# Fitting a nanobody to a TlpA family disulfide reductase

The surface this nanobody covers has an exposed tryptophan, a stretch rich in acidic side chains, and a largely hydrophobic patch bordered by a loop. It belongs to a TlpA family protein disulfide reductase from Acidobacteriota.

Target sequence: MHHQEGEESLVRYLALATAVVLAACSSSGPRLIPLDAAGYSKLIADHKGQILLVDFWATWCEPCLKELPELARLQKRLPGRFKLLAISADEPEQEGEAVKVLLKSGLTPPFFIKRPGEDDAFIRTVDPVWSGALPAVFLYDRQGRRLRSFIGETQTSVIEAALAELR

Starting nanobody: QVQLQESGGGLVQPGGSLRLSCAASGFTFSIKIERWYRQAPGEEREFVAFIINFDGKTNYADSVKGRFTISRDNGKNTLYLQMNSLKPEDTAVYFCVARQSFVGYSWGQGTQVTVSS

Backbone model:
């Protein structure tokens, strides 16, 4: 057997292995799932049987960035008590930063983003009296009914107390 | 509730520079993020750059990175786009946009930039 071909093949295999490792290190995290108003309604309906906290946030919303890790920690302290769903109000060019914020905050996929356009229809679907102010957290019972709306900077203890009232 | 007025567009030779301004008025304290978009004839609007108010973080489209700089003067409520090393493909109407909330967008009317020899 010719020894030369084994030597060249081994070098090419090592180069491919290193290229695969480098490509894996450059991978980004999960993408955000786009939602319009109908998609939001379906998301709520698909989670019937669970208590939901739906958090609206954006990378440009400073108090949102403080609230996200607090809600993630609350979910971990109360396993099985509720499901946290985060919906970004960012534009598409900010999606990468939004994913980084969510992962650093201790949330896990799936993650969501409001699709551009039709903003007033979307807001009316979520809460007809909501102005779109951020941060905003909406509490849903196991039947998919919106029980509470927490608009603006809200201490996590207030949200936790509202959860404790549900059985 | 926020009004935006662009200025500083015009005709410039390839390799030249322009500085666009966008003066904001009204409820300017509510502005959270500001952006530049551009639109060439027959094309869709294209993202150019953004700046976030609370931390000054910026980002750029790949096509302008290293040539364009977005900045703000908080004292004047004015957004800037410094455009250097201009190319014919930078020819477009440039729009500033300010976002205040989930639904609070304000758009300027646009300023024409033409890069031509």
């Amino acid at each position: 057997m010719h020894h030369q071909e084994g030597e060249e093949s081994l070098v090419r295999y090592l180069a491919l292995a290193t290229a695969v490792v480098l490509a894996a290190c450059s991978s980004s995290g999960p993408r955000l799932i786009p939602l319009d108003a109908a998609g939001y309604s379906k998301l709520i309906a698909d989670h019937k049987g669970q208590i939901l906290l739906v958090d609206f946030w954006a990378t440009w919303c400073e108090p949102c960035l403080k609230e996200l890790p607090e809600l993630a920690r609350l979910q971990k302290r109360l396993p099985g008590r509720f499901k946290l769903l985060a919906i970004s109000a960012d534009e598409p060019e900010q999606e990468g930063e939004a994913v980084k914020v969510l992962l650093k905050s201790g949330l896990t996929p799936p993650f969501f983003i409001k699709r551009p356009g039709e903003d007033d229809a979307f807001i009316r679907t979520v809460d007809p009296v909501w102005s779109g102010a951020l941060p905003a957290v909406f509490l849903y019972d196991r039947q998919g009914r919106r029980l509470r709306s927490f608009i603006g900077e809200t201490q996590t203890s207030v949200i936790e107390a509202a959860l404790a009232e549900l059985r | 509730q926020v009004q935006l007025q662009e200025s500083g567009g015009g005709l410039v030779q390839p390799g030249g520079s322009l500085r666009l301004s966008c003066a904001a008025s009204g409820f300017t304290f509510s502005i959270k993020i500001e952006r530049w978009y551009r639109q060439a004839p027959g094309e869709e609007r294209e993202f150019v750059a953004f700046i976030i108010n609370f931390d000054g973080k910026t980002n750029y489209a790949d096509s302008v990175k290293g040539r364009f700089t977005i900045s703000r003067d908080n004292g004047k409520n004015t957004l800037y786009l410094q455009m250097n090393s201009l190319k014919p493909e930078d020819t477009a109407v440039y729009f500033c946009v300010a976002r205040q909330s989930f639904v609070g967008y304000s758009w300027g009317q646009g300023t024409q930039v033409t890069v031509s020899s």

Residues are numbered sequentially along each chain, without an antibody numbering scheme. At the start, all three of the binder's CDR loops meet target Trp60, binder Arg35 and Tyr37 engage target Glu93, and binder Phe102 lies against the hydrophobic patch.

Each candidate makes replacements in the current lead, the best binder so far, and is compared with it. All structures and outcomes are computed predictions, untested by experiment.

## 1. Gln100→Met/Ser101→Asn

In CDR3, Gln100 has no stable contact with the target, and Ser101 only grazes target Trp60 and Gly132. The pair gives a predicted gain and becomes the current lead. Met100 now brushes Trp60, while Asn101 rests against Gly132. A closer fit may explain the gain, though neither replacement can be credited alone.

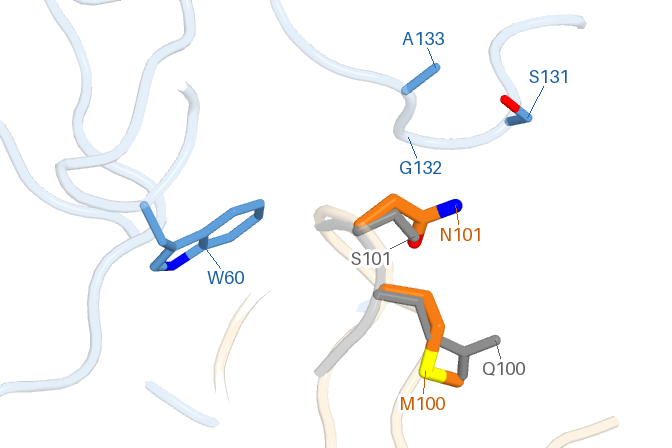
Gln100→Met/Ser101→Asn, with old side chains in gray, new ones in orange, and target Trp60, Ser131, Gly132 and Ala133 in blue. Dashes in these pictures mark polar contacts in a single prediction; a bond that most other predictions lack is treated as absent in the text.

## 2. Tyr105→Lys

Tyr105 of CDR3 hydrogen-bonds to target Glu91 in the starting design, but in the current lead it merely skims target Asp119. Lysine is predicted to be helpful and is carried forward. It forms a salt bridge with Glu91, suggesting that a flexible, positive side chain suits this acidic region.

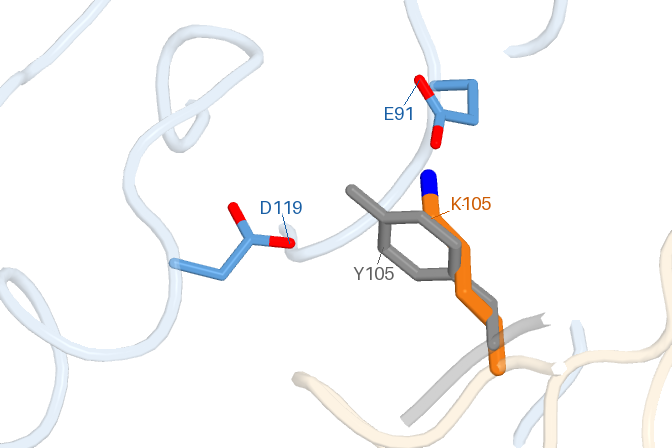
Tyr105→Lys beside target Glu91 and Asp119.

## 3. Phe50→Leu/Ile52→Ser

In CDR2, Phe50 lies against target Glu93 and Gln94, and Ile52 against target Trp60. The result is a large predicted loss. The candidate cannot be placed reliably on the target, so its contacts are unknown. Both replacements remove nonpolar surface, which may loosen the packing.

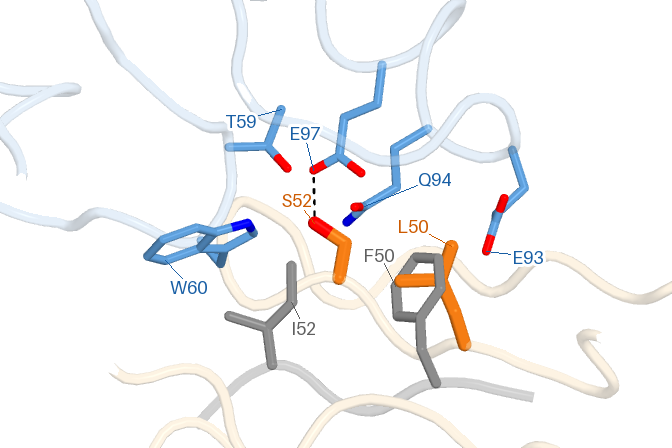
Phe50→Leu/Ile52→Ser with target Trp60, Glu93 and Gln94.

## 4. Phe50→Arg/Met100→Arg

Phe50 covers target Glu93 and Gln94, whereas Met100 has only a glancing contact with target Trp60. Together, the arginines are predicted to be very harmful. Arg50 makes salt bridges with target Asp90 and Glu97 and a hydrogen bond to target Thr59, but the binder shifts, and its Lys32, Ile33 and Ile52 all leave Trp60. New charge pairs apparently cannot repay the lost packing around the tryptophan.

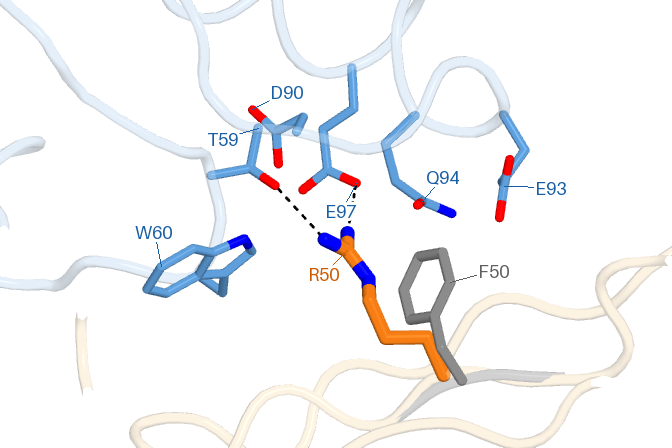
Phe50→Arg among target Thr59, Trp60, Asp90, Gln94 and Glu97.

## 5. Ile33→Trp

Ile33 of CDR1 sits against target Trp60. Tryptophan here brings a large predicted loss. It keeps that contact and reaches target Glu91, and binder Asn59 gains a hydrogen bond to target Gln94. However, the hydrogen bonds from binder Arg35 to Gln94 and from binder Tyr37 to target Glu93 disappear. The bulky ring probably disturbs this neighboring polar network.

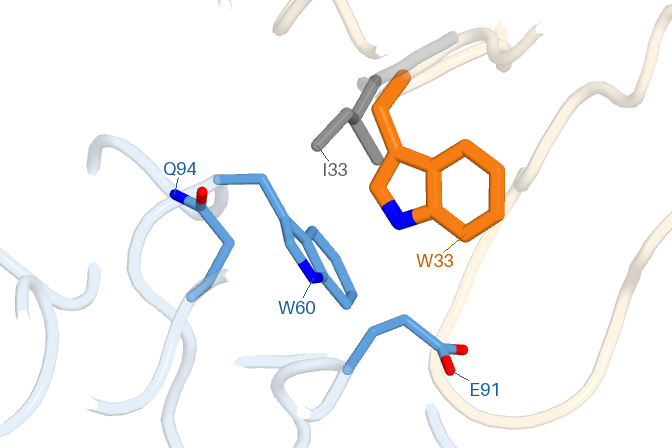
Ile33→Trp near target Trp60, Glu91 and Gln94.

## 6. Met100→Gln/Asn101→Asp

Met100 brushes target Trp60, and Asn101 meets target Gly132. The pair is predicted to be harmless but offers no advantage, so the current lead stays. The new residues make the same contacts, suggesting that neither methionine at 100 nor a neutral side chain at 101 is essential.

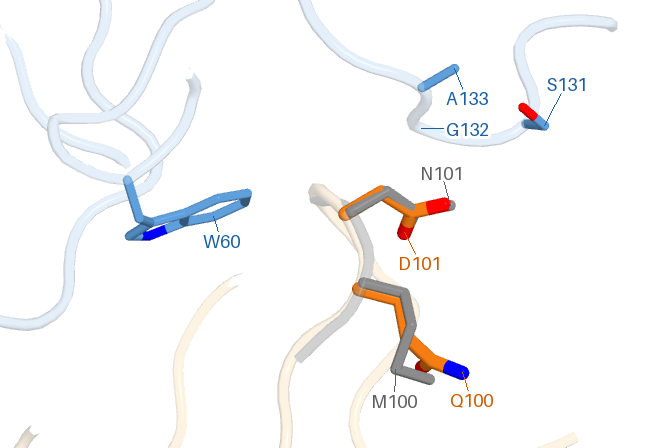
Met100→Gln/Asn101→Asp alongside target Trp60, Ser131 and Gly132.

## 7. Ile52→Leu/Phe102→Tyr

Ile52 touches target Trp60. Phe102 of CDR3 nestles among target Phe56, Ala89, Lys114, Phe122, Ile123, Trp130 and Gly132, sharing a backbone hydrogen bond with the glycine. This candidate suffers a large predicted loss, and its position on the target is uncertain. Burying tyrosine's hydroxyl in a nonpolar site could be costly, although Leu52 may also contribute.

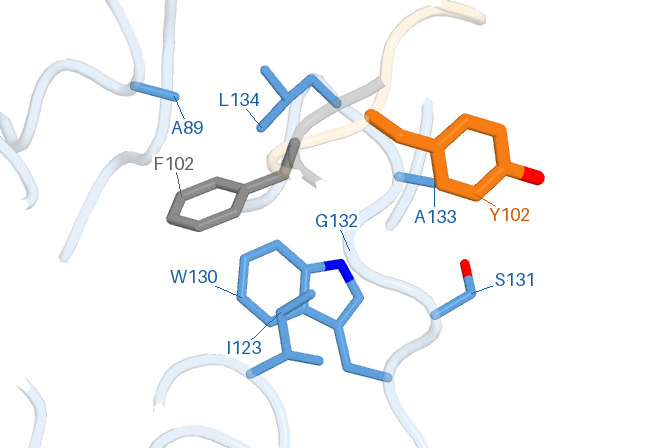
Phe102→Tyr with target Ala89, Ile123, Trp130 and Gly132.

## 8. Ile52→Ser/Phe54→Met

Both CDR2 residues contact target Trp60, and Phe54 also reaches target Glu62 and Leu65. Replacing them is predicted to be very harmful, and no dependable arrangement of the complex emerges. A small polar residue and a flexible chain may cover the tryptophan poorly, but their effects cannot be separated.

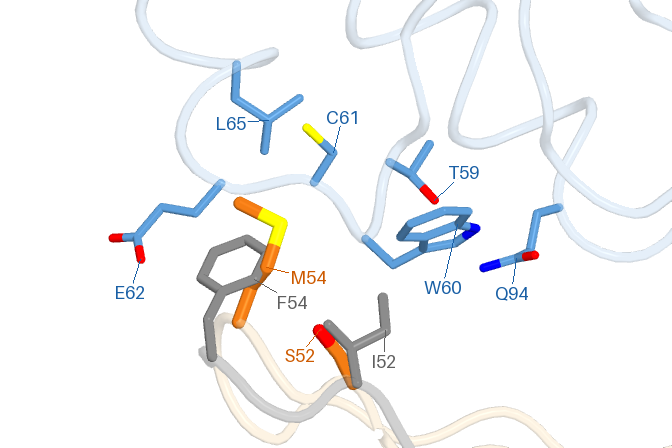
Ile52→Ser/Phe54→Met laid onto the earlier design's pose, with target Trp60, Glu62 and Leu65.

## 9. Phe54→Val/Asn101→Leu

Phe54 spans target Trp60, Glu62 and Leu65, while Asn101 adjoins target Gly132. A large predicted loss follows, with no trustworthy structure to explain it. Valine may be too short to stand in for the ring, or leucine may sit badly beside the target loop's polar backbone.

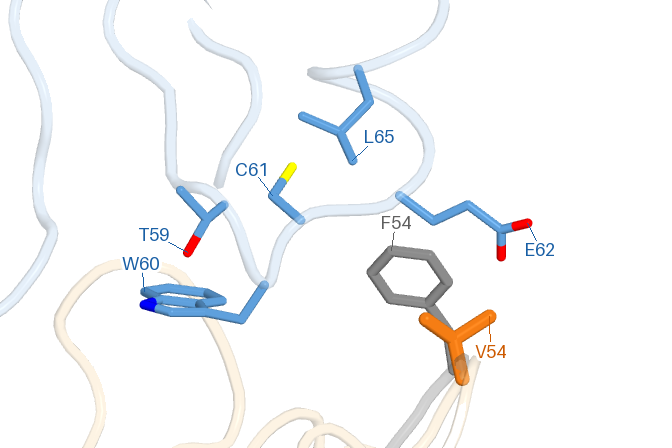
Phe54→Val superimposed on the earlier design's pose, near target Trp60, Glu62 and Leu65.

## 10. Lys57→Asn/Arg99→Lys

Lys57 of CDR2 forms a salt bridge with target Glu97. Arg99 of CDR3 forms another with target Glu91 and leans on target Trp60. The predicted outcome is essentially unchanged, and the current lead is kept.

Both bridges vanish, though Lys99 still meets Trp60. Binder Asn101 gains a hydrogen bond to the backbone of target Ser131, binder Val103 reaches target Lys114, and binder Phe102 leaves target Ile123. Either the bridges matter little or the new contacts compensate.

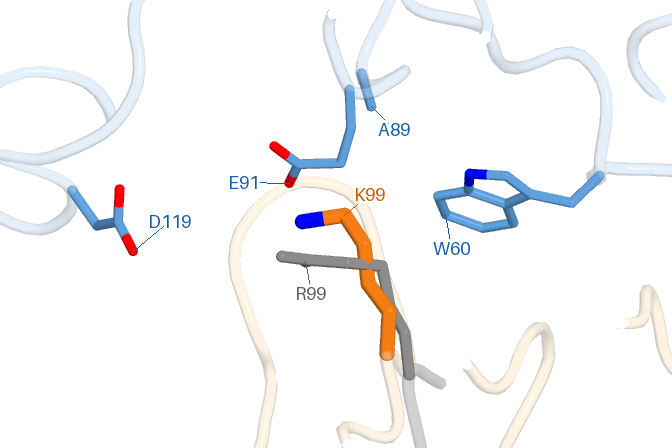
Arg99→Lys beside target Trp60, Ala89 and Glu91.

## 11. Ile52→Leu

Ile52, which rests on target Trp60, is now replaced alone. Leucine is predicted to be harmful. It still touches Trp60, so the contacts do not explain the difference. Because the two side chains are isomers, the likely issue is shape: isoleucine branches closer to the backbone.

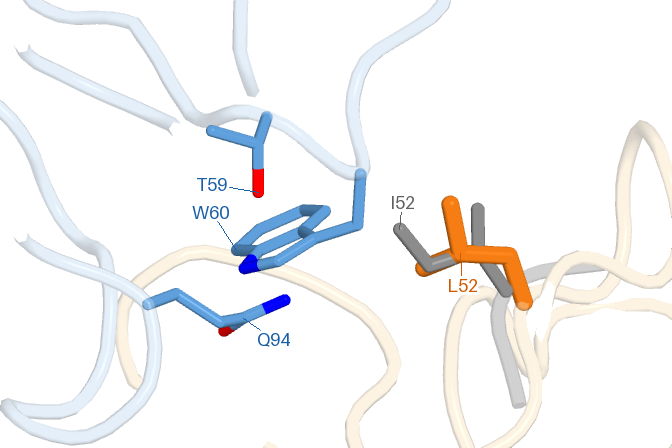
Ile52→Leu next to target Thr59, Trp60 and Gln94.

## 12. Lys32→Tyr/Arg35→Gly

In CDR1, Lys32 lies along target Trp60. Arg35 contacts target Glu91, forms a salt bridge with target Glu93 and hydrogen-bonds to target Gln94. The predicted loss is large. Tyr32 retains the Trp60 contact, but Gly35 makes no lasting contact, and binder Tyr37 loses its hydrogen bond to Glu93. Collapse of this polar network is a plausible cause, though an effect of Tyr32 cannot be excluded.

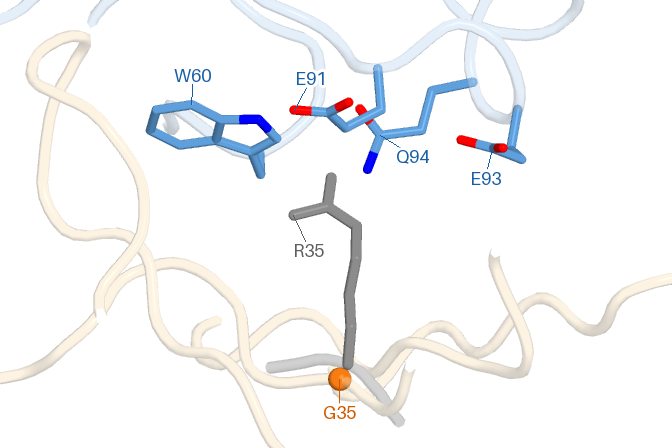
Arg35→Gly opposite target Glu91, Glu93 and Gln94.

## 13. Lys57→Val/Lys105→Gly

These lysines pair with target Glu97 and Glu91, respectively. Removing both is predicted to be very harmful. Neither new residue holds a target contact, and target Asp119 trades its packing with binder Val103 for a hydrogen bond to the backbone of binder Gly104. Since candidate 10 tolerates losing Lys57, position 105 is the stronger suspect, but valine at 57 may carry its own cost.

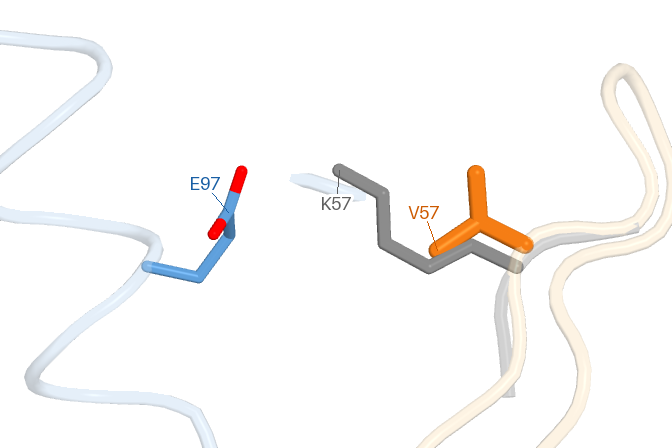
Lys57→Val with target Glu97.

## 14. Ile33→Val

Ile33 contacts target Trp60, and valine is one carbon smaller. The replacement produces a predicted loss, although the contact survives. Taken with candidate 5, this suggests a site sensitive to size, which valine underfills and tryptophan crowds.

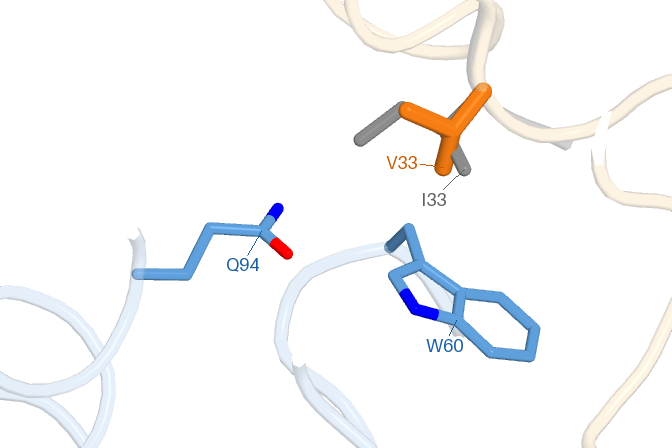
Ile33→Val near target Trp60 and Gln94.

## 15. Phe54→Trp/Lys105→Arg

Phe54 meets target Trp60, Glu62 and Leu65, and Lys105 pairs with target Glu91. The combination is predicted to be neutral and is not adopted. Trp54 keeps only Glu62, while Arg105 bridges to both Glu91 and target Asp119. Binder Asn101 also hydrogen-bonds to the backbone of target Ser131. Added polar contacts may offset reduced packing.

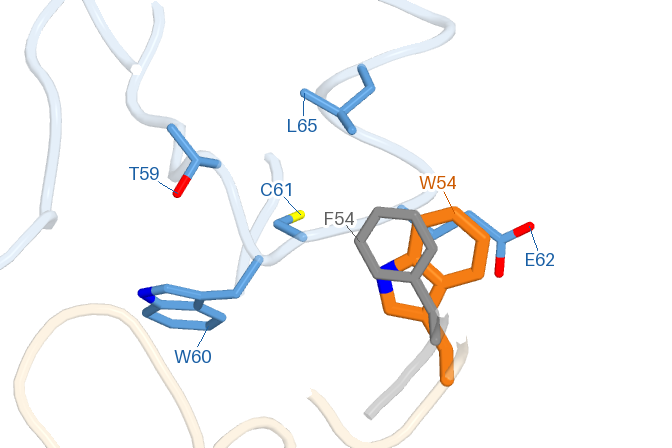
Phe54→Trp beside target Trp60, Glu62 and Leu65.

## 16. Asn101→Val/Lys105→Ala

Asn101 rests against target Gly132, and Lys105 supplies a salt bridge to target Glu91. This pair causes a large predicted loss and leaves the binder's placement unresolved. Alanine cannot make the bridge, which fits a preference for positive charge at 105, but a nonpolar residue at 101 may also be unfavorable.

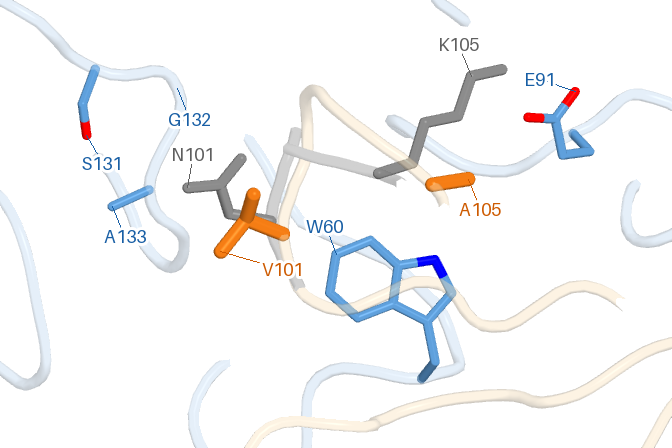
Asn101→Val/Lys105→Ala with target Trp60, Glu91 and Gly132.

## 17. Arg99→Gln/Phe102→Leu

Arg99 touches target Trp60 and pairs with target Glu91, while Phe102 occupies the hydrophobic patch. The replacements yield a predicted gain, and this candidate becomes the current lead.

Gln99 stays against Trp60 without the salt bridge. Leu102 loses target Phe122 and Ile123 but keeps the other contacts, including the backbone hydrogen bond with target Gly132. These contacts do not explain the gain. Leucine may fit with less strain, or glutamine may ease repulsion among the binder's positive charges, but neither is tried alone.

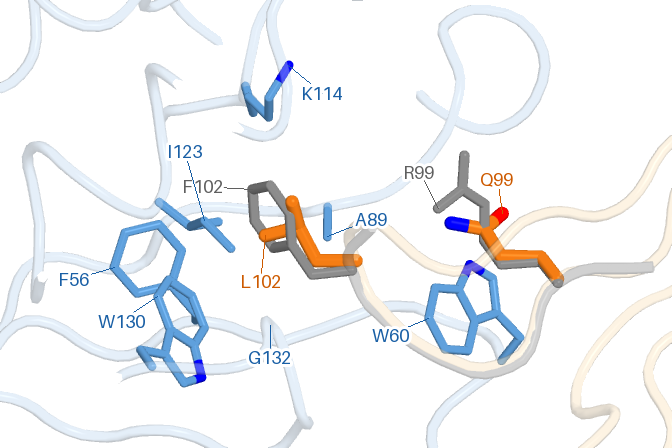
Arg99→Gln/Phe102→Leu among target Phe56, Trp60, Ala89, Trp130 and Gly132.

## The resulting design

Candidate 17 is the best overall, a large predicted gain over the start. It carries Arg99→Gln/Gln100→Met/Ser101→Asn/Phe102→Leu/Tyr105→Lys.

Final nanobody: QVQLQESGGGLVQPGGSLRLSCAASGFTFSIKIERWYRQAPGEEREFVAFIINFDGKTNYADSVKGRFTISRDNGKNTLYLQMNSLKPEDTAVYFCVAQMNLVGKSWGQGTQVTVSS

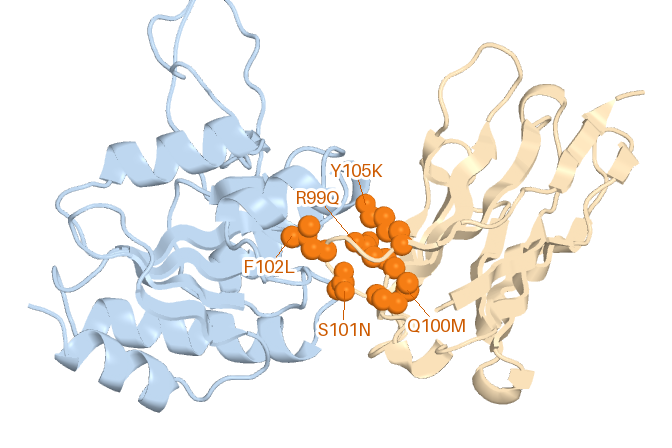
The whole final complex, with the target in pale blue, the binder in pale orange, and side chains that differ from the start as orange spheres.

## What this target wants from a binder

Around target Trp60, the predictions favor closely fitted hydrophobic side chains: isoleucine at binder positions 33 and 52, and probably an aromatic ring at 54. Even conservative replacements of either isoleucine are predicted to be harmful.

Along the acidic stretch, they favor positive charge in particular places. Binder Lys105 pairs with target Glu91, and arginine appears acceptable there too. Binder Arg35 and Tyr37 form the polar network at target Glu93 and Gln94, flanked by binder Phe47 and Phe50. The salt bridges from binder positions 57 and 99 seem dispensable.

At the hydrophobic patch, they favor leucine or phenylalanine at binder position 102, with its backbone bonded to target Gly132, and a small polar neighbor such as asparagine at 101.

The predictions argue against adding charge pairs at the expense of Trp60 packing. With less certainty, because the evidence comes from paired replacements, they also discourage very small residues at binder positions 35 and 105, nonpolar ones at 101, and a hydroxyl at 102.